Engineer: The target is transcription-repair coupling factor from Verrucomicrobiota.

Target sequence: MLVHTVYFYLKPEISESEKAQFVKQVKTLEKIETVRSFYVGTPAATPDRPVIRKDYSVALTVVLDDLEGHDIYQVHQIHKDFIANNNHLWAEVVIYDAN

Starting minibinder: QSNLTPREEFDKFRRFHAVIMRQAETASSRERRRLFRILRAAHDELVRNVREIARRDPGKRAEAERLMKRANDLMGEYLMKFLHV

A model of the two together, with the target as the first chain:
């Protein structure tokens, strides 16, 4: 099992409406056939603590079977289109992959 | 410079993108993230300059939009190859 987690940091000038549209675009990635579980969200309203990072804009977690499933996801046309159409919104991207 | 054409602005970015792509081939993961921030700044400058040109000359708007889409594709190439987004 591979857990692919991505934190998107949107440019500061991106509005809440534009951010909501970006979340809709992220959700299209769920259609990729190797995705076993899919979660997208924004920073939760948990109490503030020094160890909690709430400075990202959008969090994506994708659960895949293995590295082969990850490779299929990466080269999939849906994923390519997502990157090309939306990367202009991103100031930074941070990725954590776990298994 | 704001005195360039949209094509000249795009060509400037394309050449810089090629340099960054070459540097990233042998770079660490940390350096690849740093190079992305540099490339992002250059891309933002291109978009700003090309939009300014299109505002001053509406006849260049279609070309400016096409070149901005091509620049977005170049950013996507870096993101997919070196950051595995």
């Amino acid at each position: 099992m591979l857990v692919h987690t991505v934190y998107f940091y949107l440019k500061p000038e991106i509005s809440e409406s534009e951010k909501a549209q970006f979340v809709k675009q992220v959700k299209t990635l769920e259609k990729i056939e190797t995705v076993r579980s899919f979660y997208v969200g924004t920073p939760a309203a948990t109490p503030d603590r020094p160890v909690i990072r709430k400075d990202y804009s959008v969090a994506l977690t994708v659960v895949l079977d293995d590295l082969e499933g990850h490779d299929i996801y990466q080269v999939h046309q849906i994923h390519k289109d997502f990157i090309a159409n939306n990367n202009h919104l991103w100031a930074e991207v941070v990725i954590y992959d776990a298994n | 410079q704001s005195n360039l054409t949209p094509r000249e602005e795009f060509d400037k970015f394309r050449r810089f993108h090629a340099v960054i792509m070459r540097q990233a081939e042998t770079a660490s993961s940390r350096e690849r993230r740093r190079l992305f921030r540099i490339l992002r700044a250059a891309h933002d400058e291109l978009v700003r300059n090309v939009r300014e040109i299109a505002r001053r000359d509406p006849g260049k708007r279609a070309e400016a939009e096409r070149l901005m889409k091509r620049a977005n594709d170049l950013m996507g190439e870096y993101l997919m190859k070196f950051l595995h987004v």

Analyst: All structures and binding effects here are computed predictions that experiments would have to confirm.

Engineer: The first mutant changes binder aspartate 44 to tyrosine, leucine 79 to tyrosine and valine 85 to phenylalanine. Asp44 forms a salt bridge with target Lys11, while Leu79 and Val85 both rest against target Ile83 and Trp90. Does this undermine what the starting design does well?

Analyst: Yes, it severely undermines predicted binding, and no reliable pose emerges. The rings may crowd the interface, or the missing charge may matter, but the effects can't be separated. The starting design remains the incumbent, our best so far.

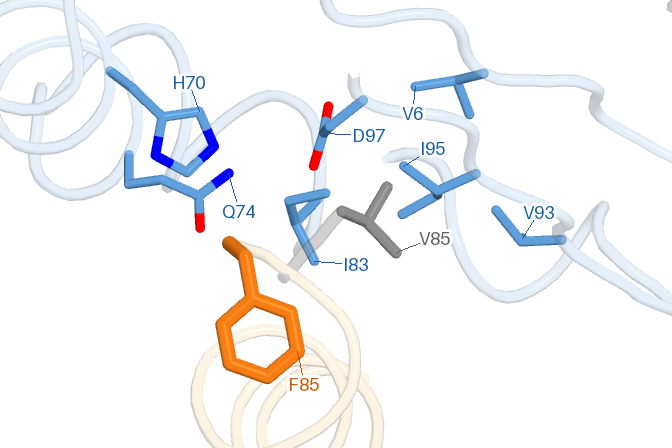
Valine 85 to phenylalanine is overlaid on the earlier pose, with the old side chain gray, the new one orange and target residues, including Ile83, Val93 and Ile95, blue. Dashes in these pictures mark polar contacts in a single prediction; a bond that most other predictions lack is treated as absent in the text.

Engineer: Take binder phenylalanine 36 to proline, arginine 37 to phenylalanine and arginine 40 to threonine, all in helix 2. Phe36 grazes target Ala91 and Glu92, Arg37 pairs with that glutamate, and Arg40 hydrogen-bonds to target Asn87 and Trp90. Is this a weaker or stronger partner?

Analyst: Far weaker, it appears, with no dependable predicted complex. Proline tends to disrupt helices, and both arginines are gone, so several causes are plausible.

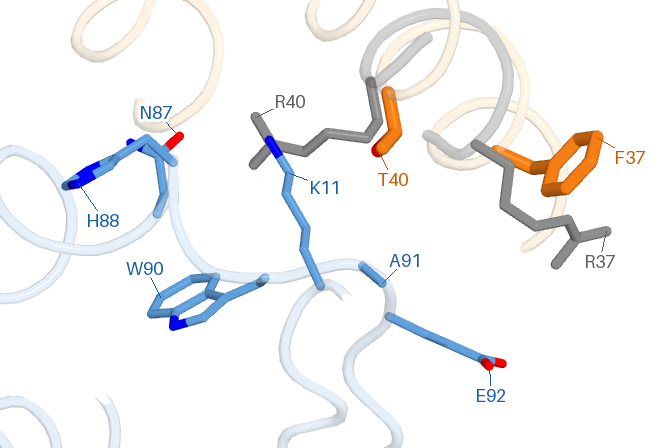
Arginine 40 to threonine and arginine 37 to phenylalanine appear with target Asn87, Trp90 and Glu92.

Engineer: Consider binder aspartate 44 to glutamate, asparagine 72 to alanine and valine 85 to histidine. Asp44 pairs with target Lys11, Asn72's backbone bonds to target Asn87, and the terminal Val85 nestles among target Phe8, Ile83, Trp90, Val93 and Ile95. Does binding go down?

Analyst: Yes, predicted binding drops sharply, leaving the binder's placement uncertain. Polar histidine may suit that greasy patch poorly, though the other mutations could contribute.

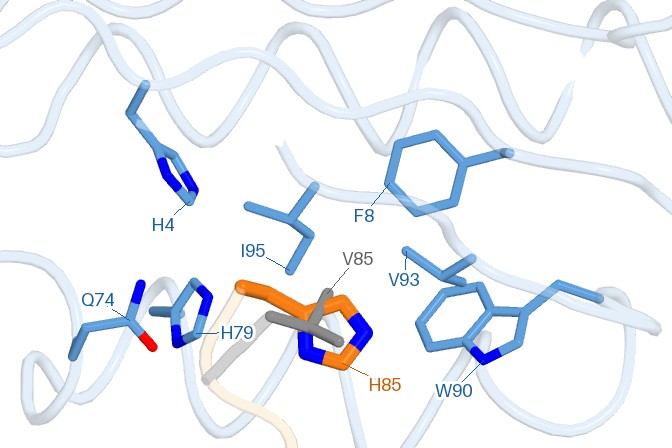
Valine 85 to histidine is shown with target Phe8, Trp90, Val93 and Ile95.

Engineer: Binder Arg40 lies against target Lys11, despite their like charges, and hydrogen-bonds to the target's Asn87 side chain and Asn87 and Trp90 backbones. Does arginine 40 to glutamine alone undermine the incumbent?

Analyst: Yes, the predicted loss is large. Glutamine bonds to the backbones of target Trp90 and Ala91 but misses Asn87, and binder Arg37 stops packing against target Glu92. Arginine's reach and multiple hydrogen-bond donors probably suit this site.

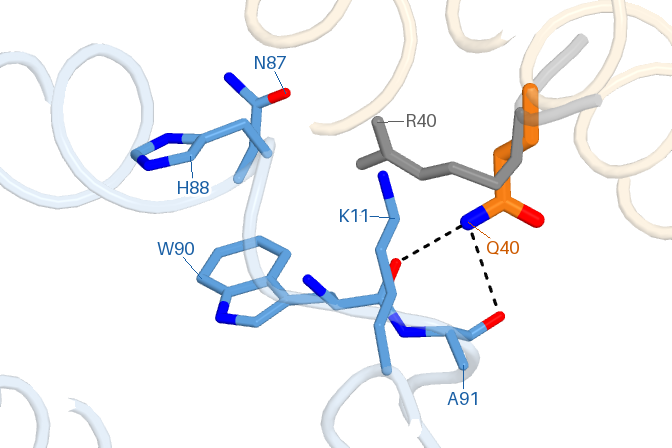
Arginine 40 to glutamine is drawn with target Lys11, Asn87, Trp90 and Ala91.

Engineer: In helix 3, binder Leu79 sits against target Ile83, Asn87 and Trp90. Does leucine 79 to glutamate make a weaker or stronger partner?

Analyst: Weaker, the prediction suggests. Glutamate keeps those neighbours and adds hydrogen bonds to target Asn87 and Trp90, while binder Arg40 loses its bond to the Asn87 side chain. Partly burying a charge likely costs more than the new bonds repay.

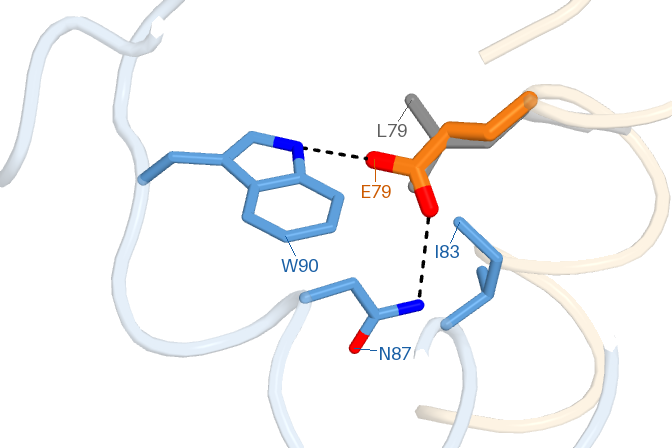
Leucine 79 to glutamate appears with target Ile83, Asn87 and Trp90.

Engineer: Now change binder arginine 33 to glutamate, leucine 46 to phenylalanine and tyrosine 78 to phenylalanine. Arg33, in helix 2, only brushes target Glu92, and the others have no lasting target contact. Does binding fall?

Analyst: No, it is predicted to rise, and this mutant becomes the incumbent. Glu33 packs against target Val94, binder Phe36 settles onto target Glu92, and binder Asn72 gains hydrogen bonds to target Ala84 and Asn87, though binder Val85 loses contact with target Ile95. The helices may seat better, but no single mutation can take the credit.

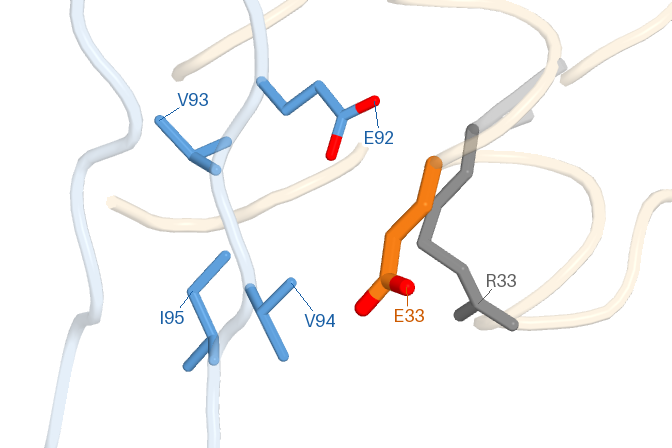
Arginine 33 to glutamate is shown with target Glu92, Val93, Val94 and Ile95.

Engineer: Binder Arg37 pairs with target Glu92, Arg40 bonds to target Asn87 and Trp90, and Leu83 skims target Val93 and Ile95. Do arginine 37 to methionine, arginine 40 to histidine and leucine 83 to methionine undermine the new incumbent?

Analyst: Yes, heavily, and the prediction finds no convincing pose. Giving up a salt bridge along with Arg40's reach is a plausible cause.

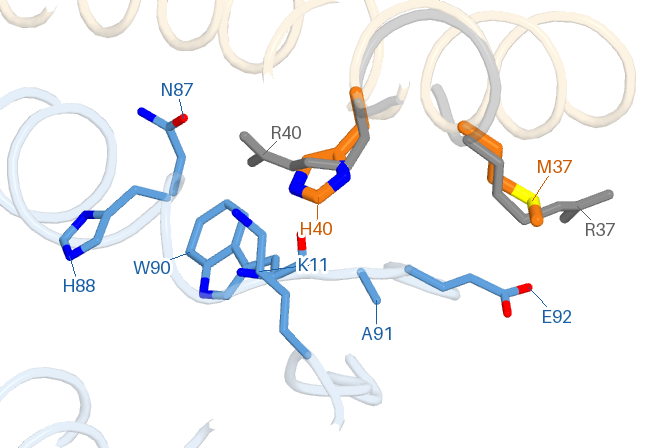
Arginine 40 to histidine and arginine 37 to methionine appear with target Asn87, Trp90 and Glu92.

Engineer: Binder His43, in helix 2, has no consistent contact with the target. Is the histidine 43 to aspartate mutant a weaker or stronger partner?

Analyst: Much stronger in the prediction, so it becomes the incumbent. Aspartate makes no consistent contact either, and binder Met80 comes away from target Lys80, so the contacts don't explain the gain. One possibility is that a negative charge a turn from binder Arg40 eases that arginine's repulsion with target Lys11.

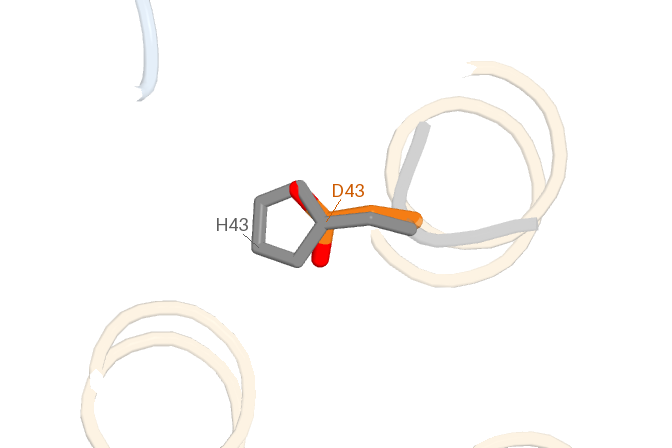
Histidine 43 to aspartate is shown with no target residue near enough to draw.

Engineer: Take binder phenylalanine 36 to tryptophan, arginine 40 to asparagine and leucine 79 to valine. All three original residues touch target Trp90, with Phe36 also meeting target Glu92 and the other two target Asn87. Does binding decline?

Analyst: Yes, computed binding declines steeply. All still touch Trp90, and binder Trp36 bonds to the backbone of target Ala91, but those Glu92 and Asn87 contacts disappear. The shorter side chains at 40 and 79 may fail to span the gap.

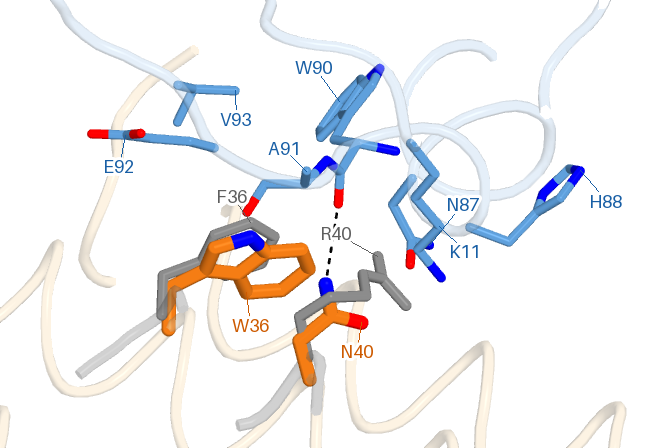
Arginine 40 to asparagine and phenylalanine 36 to tryptophan are drawn with target Asn87, Trp90, Ala91 and Glu92.

Engineer: Along binder helix 3, Met75 lightly touches target Asn87, Gly76 target Ile83 and Asn87, and Leu83 target Ile95. Do methionine 75 to arginine, glycine 76 to asparagine and leucine 83 to methionine undermine the incumbent?

Analyst: Yes, by a wide predicted margin. Arg75 bonds to target Asn87 and Asn76 to the backbone of target Ala84, but binder Arg40 loses its bond to the Asn87 side chain and its packing against target Lys11 and His88. The new contacts may displace better ones.

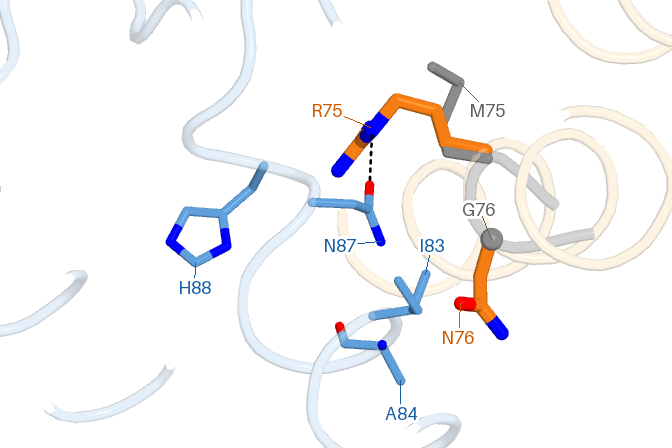
Glycine 76 to asparagine and methionine 75 to arginine appear with target Ile83, Ala84, Asn87 and His88.

Engineer: Binder Glu33 rests on target Val94. Does glutamate 33 to aspartate give a weaker or stronger partner?

Analyst: Weaker, as modelled. Aspartate leaves Val94 and merely grazes target Val93, while binder Arg40 loses target His88. The charge is unchanged, so glutamate's extra length probably matters.

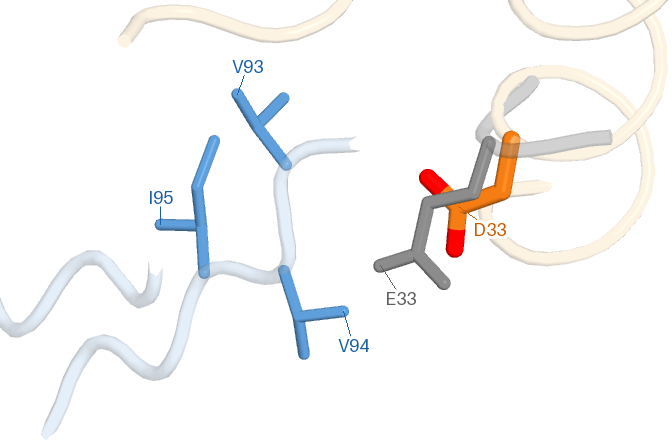
Glutamate 33 to aspartate is shown with target Val93, Val94 and Ile95.

Engineer: Consider binder arginine 37 to glutamine, leucine 79 to asparagine and leucine 83 to arginine. Arg37 pairs with target Glu92, Leu79 covers target Ile83 and Trp90, and binder Leu83 brushes target Ile95. Does binding go down?

Analyst: Yes, predicted binding goes far down, with no trustworthy pose. Removing a charge pair while making a hydrophobic face polar could account for it.

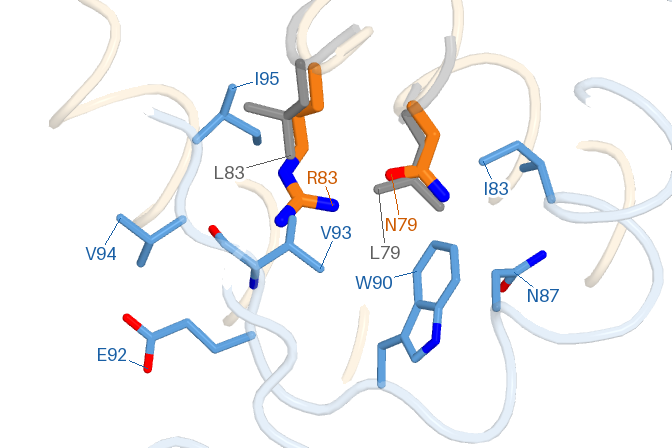
Leucine 79 to asparagine and leucine 83 to arginine are overlaid on the earlier pose beside target Ile83, Trp90 and Ile95.

Engineer: Binder Phe36 lies on target Trp90 and Glu92, Arg40 bonds to target Asn87 and Trp90, and Asp44 pairs with target Lys11. Do phenylalanine 36 to tyrosine, arginine 40 to leucine and aspartate 44 to tyrosine undermine that arrangement?

Analyst: Yes, binding is expected to suffer greatly. Tyr36 only skims the target, Leu40 rests on target Ala91, and Tyr44 finds no stable partner. The lost hydrogen bonds and salt bridge likely outweigh some added packing near the binder's tail.

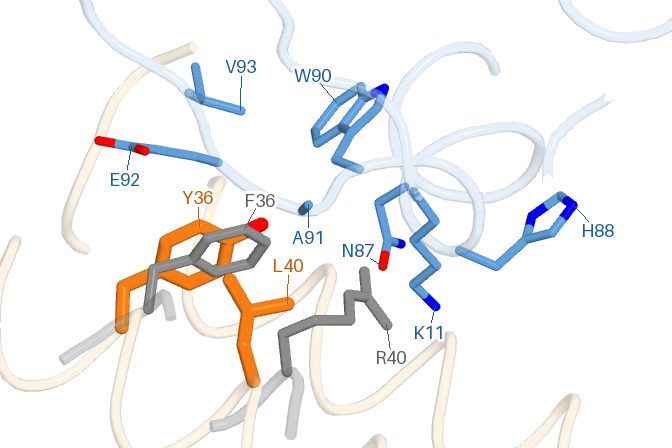
Arginine 40 to leucine and phenylalanine 36 to tyrosine appear with target Asn87, Trp90, Ala91 and Glu92.

Engineer: Binder Arg37 both packs against target Glu92 and forms a salt bridge with it. Is the arginine 37 to lysine mutant weaker or stronger?

Analyst: Apparently neither, by prediction, so the incumbent keeps arginine. Lysine preserves both interactions, although binder Asn72's backbone loses its bond to target Asn87. Either long, positive side chain seems adequate.

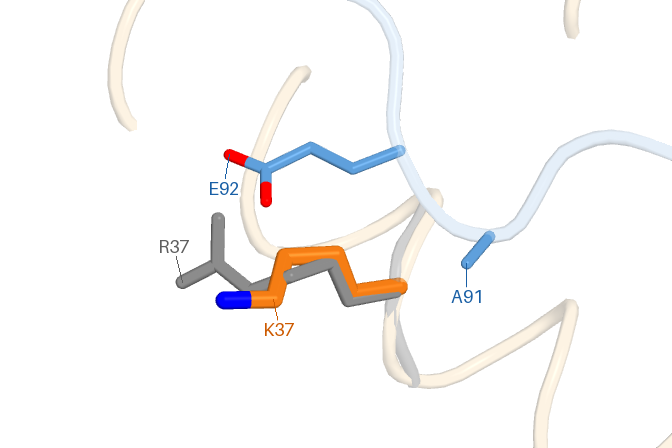
Arginine 37 to lysine is drawn with target Ala91 and Glu92.

Engineer: In the binder's tail, His84 hydrogen-bonds through its backbone to target Gln74. After histidine 84 to asparagine, does binding drop?

Analyst: No, predicted binding stays about level, and the incumbent stands. Asparagine makes the same bond, presumably because a backbone contact depends little on the side chain.

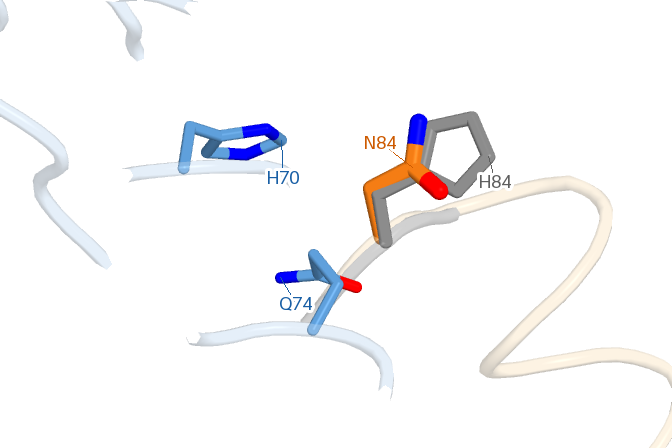
Histidine 84 to asparagine appears with target His70 and Gln74.

Engineer: Does glutamate 33 to leucine, where the binder meets target Val94, undermine the incumbent?

Analyst: Yes, the computed loss is large. Leucine only brushes target Val93, and binder Arg40 loses target His88, although binder Met80 and Val85 regain some packing. Since aspartate also falls short, this position may need both length and polarity, even beside a valine.

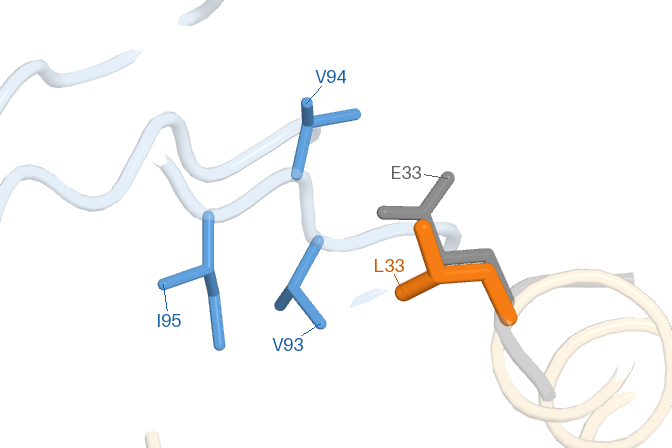
Glutamate 33 to leucine is shown with target Val93, Val94 and Ile95.

Engineer: In helix 3, binder Asn72 bonds through its side chain to target Asn87 and the backbone of target Ala84. Does asparagine 72 to aspartate make a weaker or stronger partner?

Analyst: Weaker, the prediction indicates. Only the bond from its own backbone to Asn87 survives. Aspartate lacks the amide's hydrogen-bond donor, which probably explains the loss.

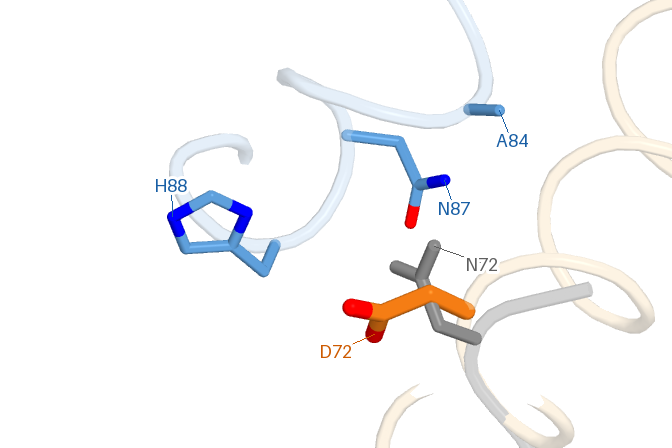
Asparagine 72 to aspartate appears with target Ala84, Asn87 and His88.

Engineer: Binder Arg40 packs against target Lys11 and His88 and bonds to target Asn87 and Trp90. After arginine 40 to alanine, does binding fall?

Analyst: Yes, predicted binding falls. Alanine scarcely reaches target Trp90 and Ala91, and binder Met80 leaves target Ile83. Binder Glu33 gains a bond to the backbone of target Ile95, but that seemingly cannot replace arginine's network.

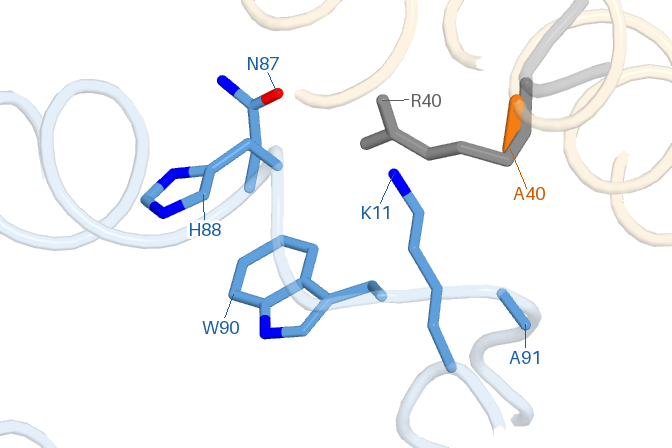
Arginine 40 to alanine is drawn with target Lys11, Asn87, His88 and Trp90.

Engineer: Which design is best overall?

Analyst: The one carrying arginine 33 to glutamate, histidine 43 to aspartate, leucine 46 to phenylalanine and tyrosine 78 to phenylalanine. It is predicted to bind far better than the start, with a confidently modelled interface.

Final sequence: QSNLTPREEFDKFRRFHAVIMRQAETASSRERERLFRILRAADDEFVRNVREIARRDPGKRAEAERLMKRANDLMGEFLMKFLHV

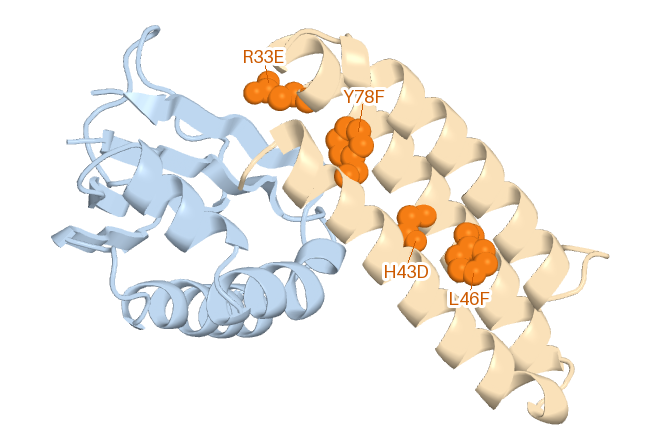
The whole final complex shows the target in pale blue and the binder in pale orange, with side chains that differ from the start as orange spheres.

Engineer: What does this target want from a binder?

Analyst: On binder helix 2, the predictions favor arginine at 40 to bond with target Asn87 and Trp90, arginine or lysine at 37 for target Glu92, and glutamate at 33 against target Val94. Aspartate at 43 is strongly favored despite lacking steady contact. Binder Phe36 adds packing and Asp44 pairs with target Lys11, though neither is changed alone.

On helix 3 and the tail, they favor an amide at 72 for target Ala84 and Asn87, and hydrophobic binder residues Leu79, Met80 and Val85 over the patch around target Ile83 and Trp90. Position 84 works through its backbone and accepts histidine or asparagine.

They disfavor shortening Arg40, putting a negative charge at 72 or 79, using aspartate or leucine at 33, and adding hydrogen bonds at the expense of the existing network around target Asn87.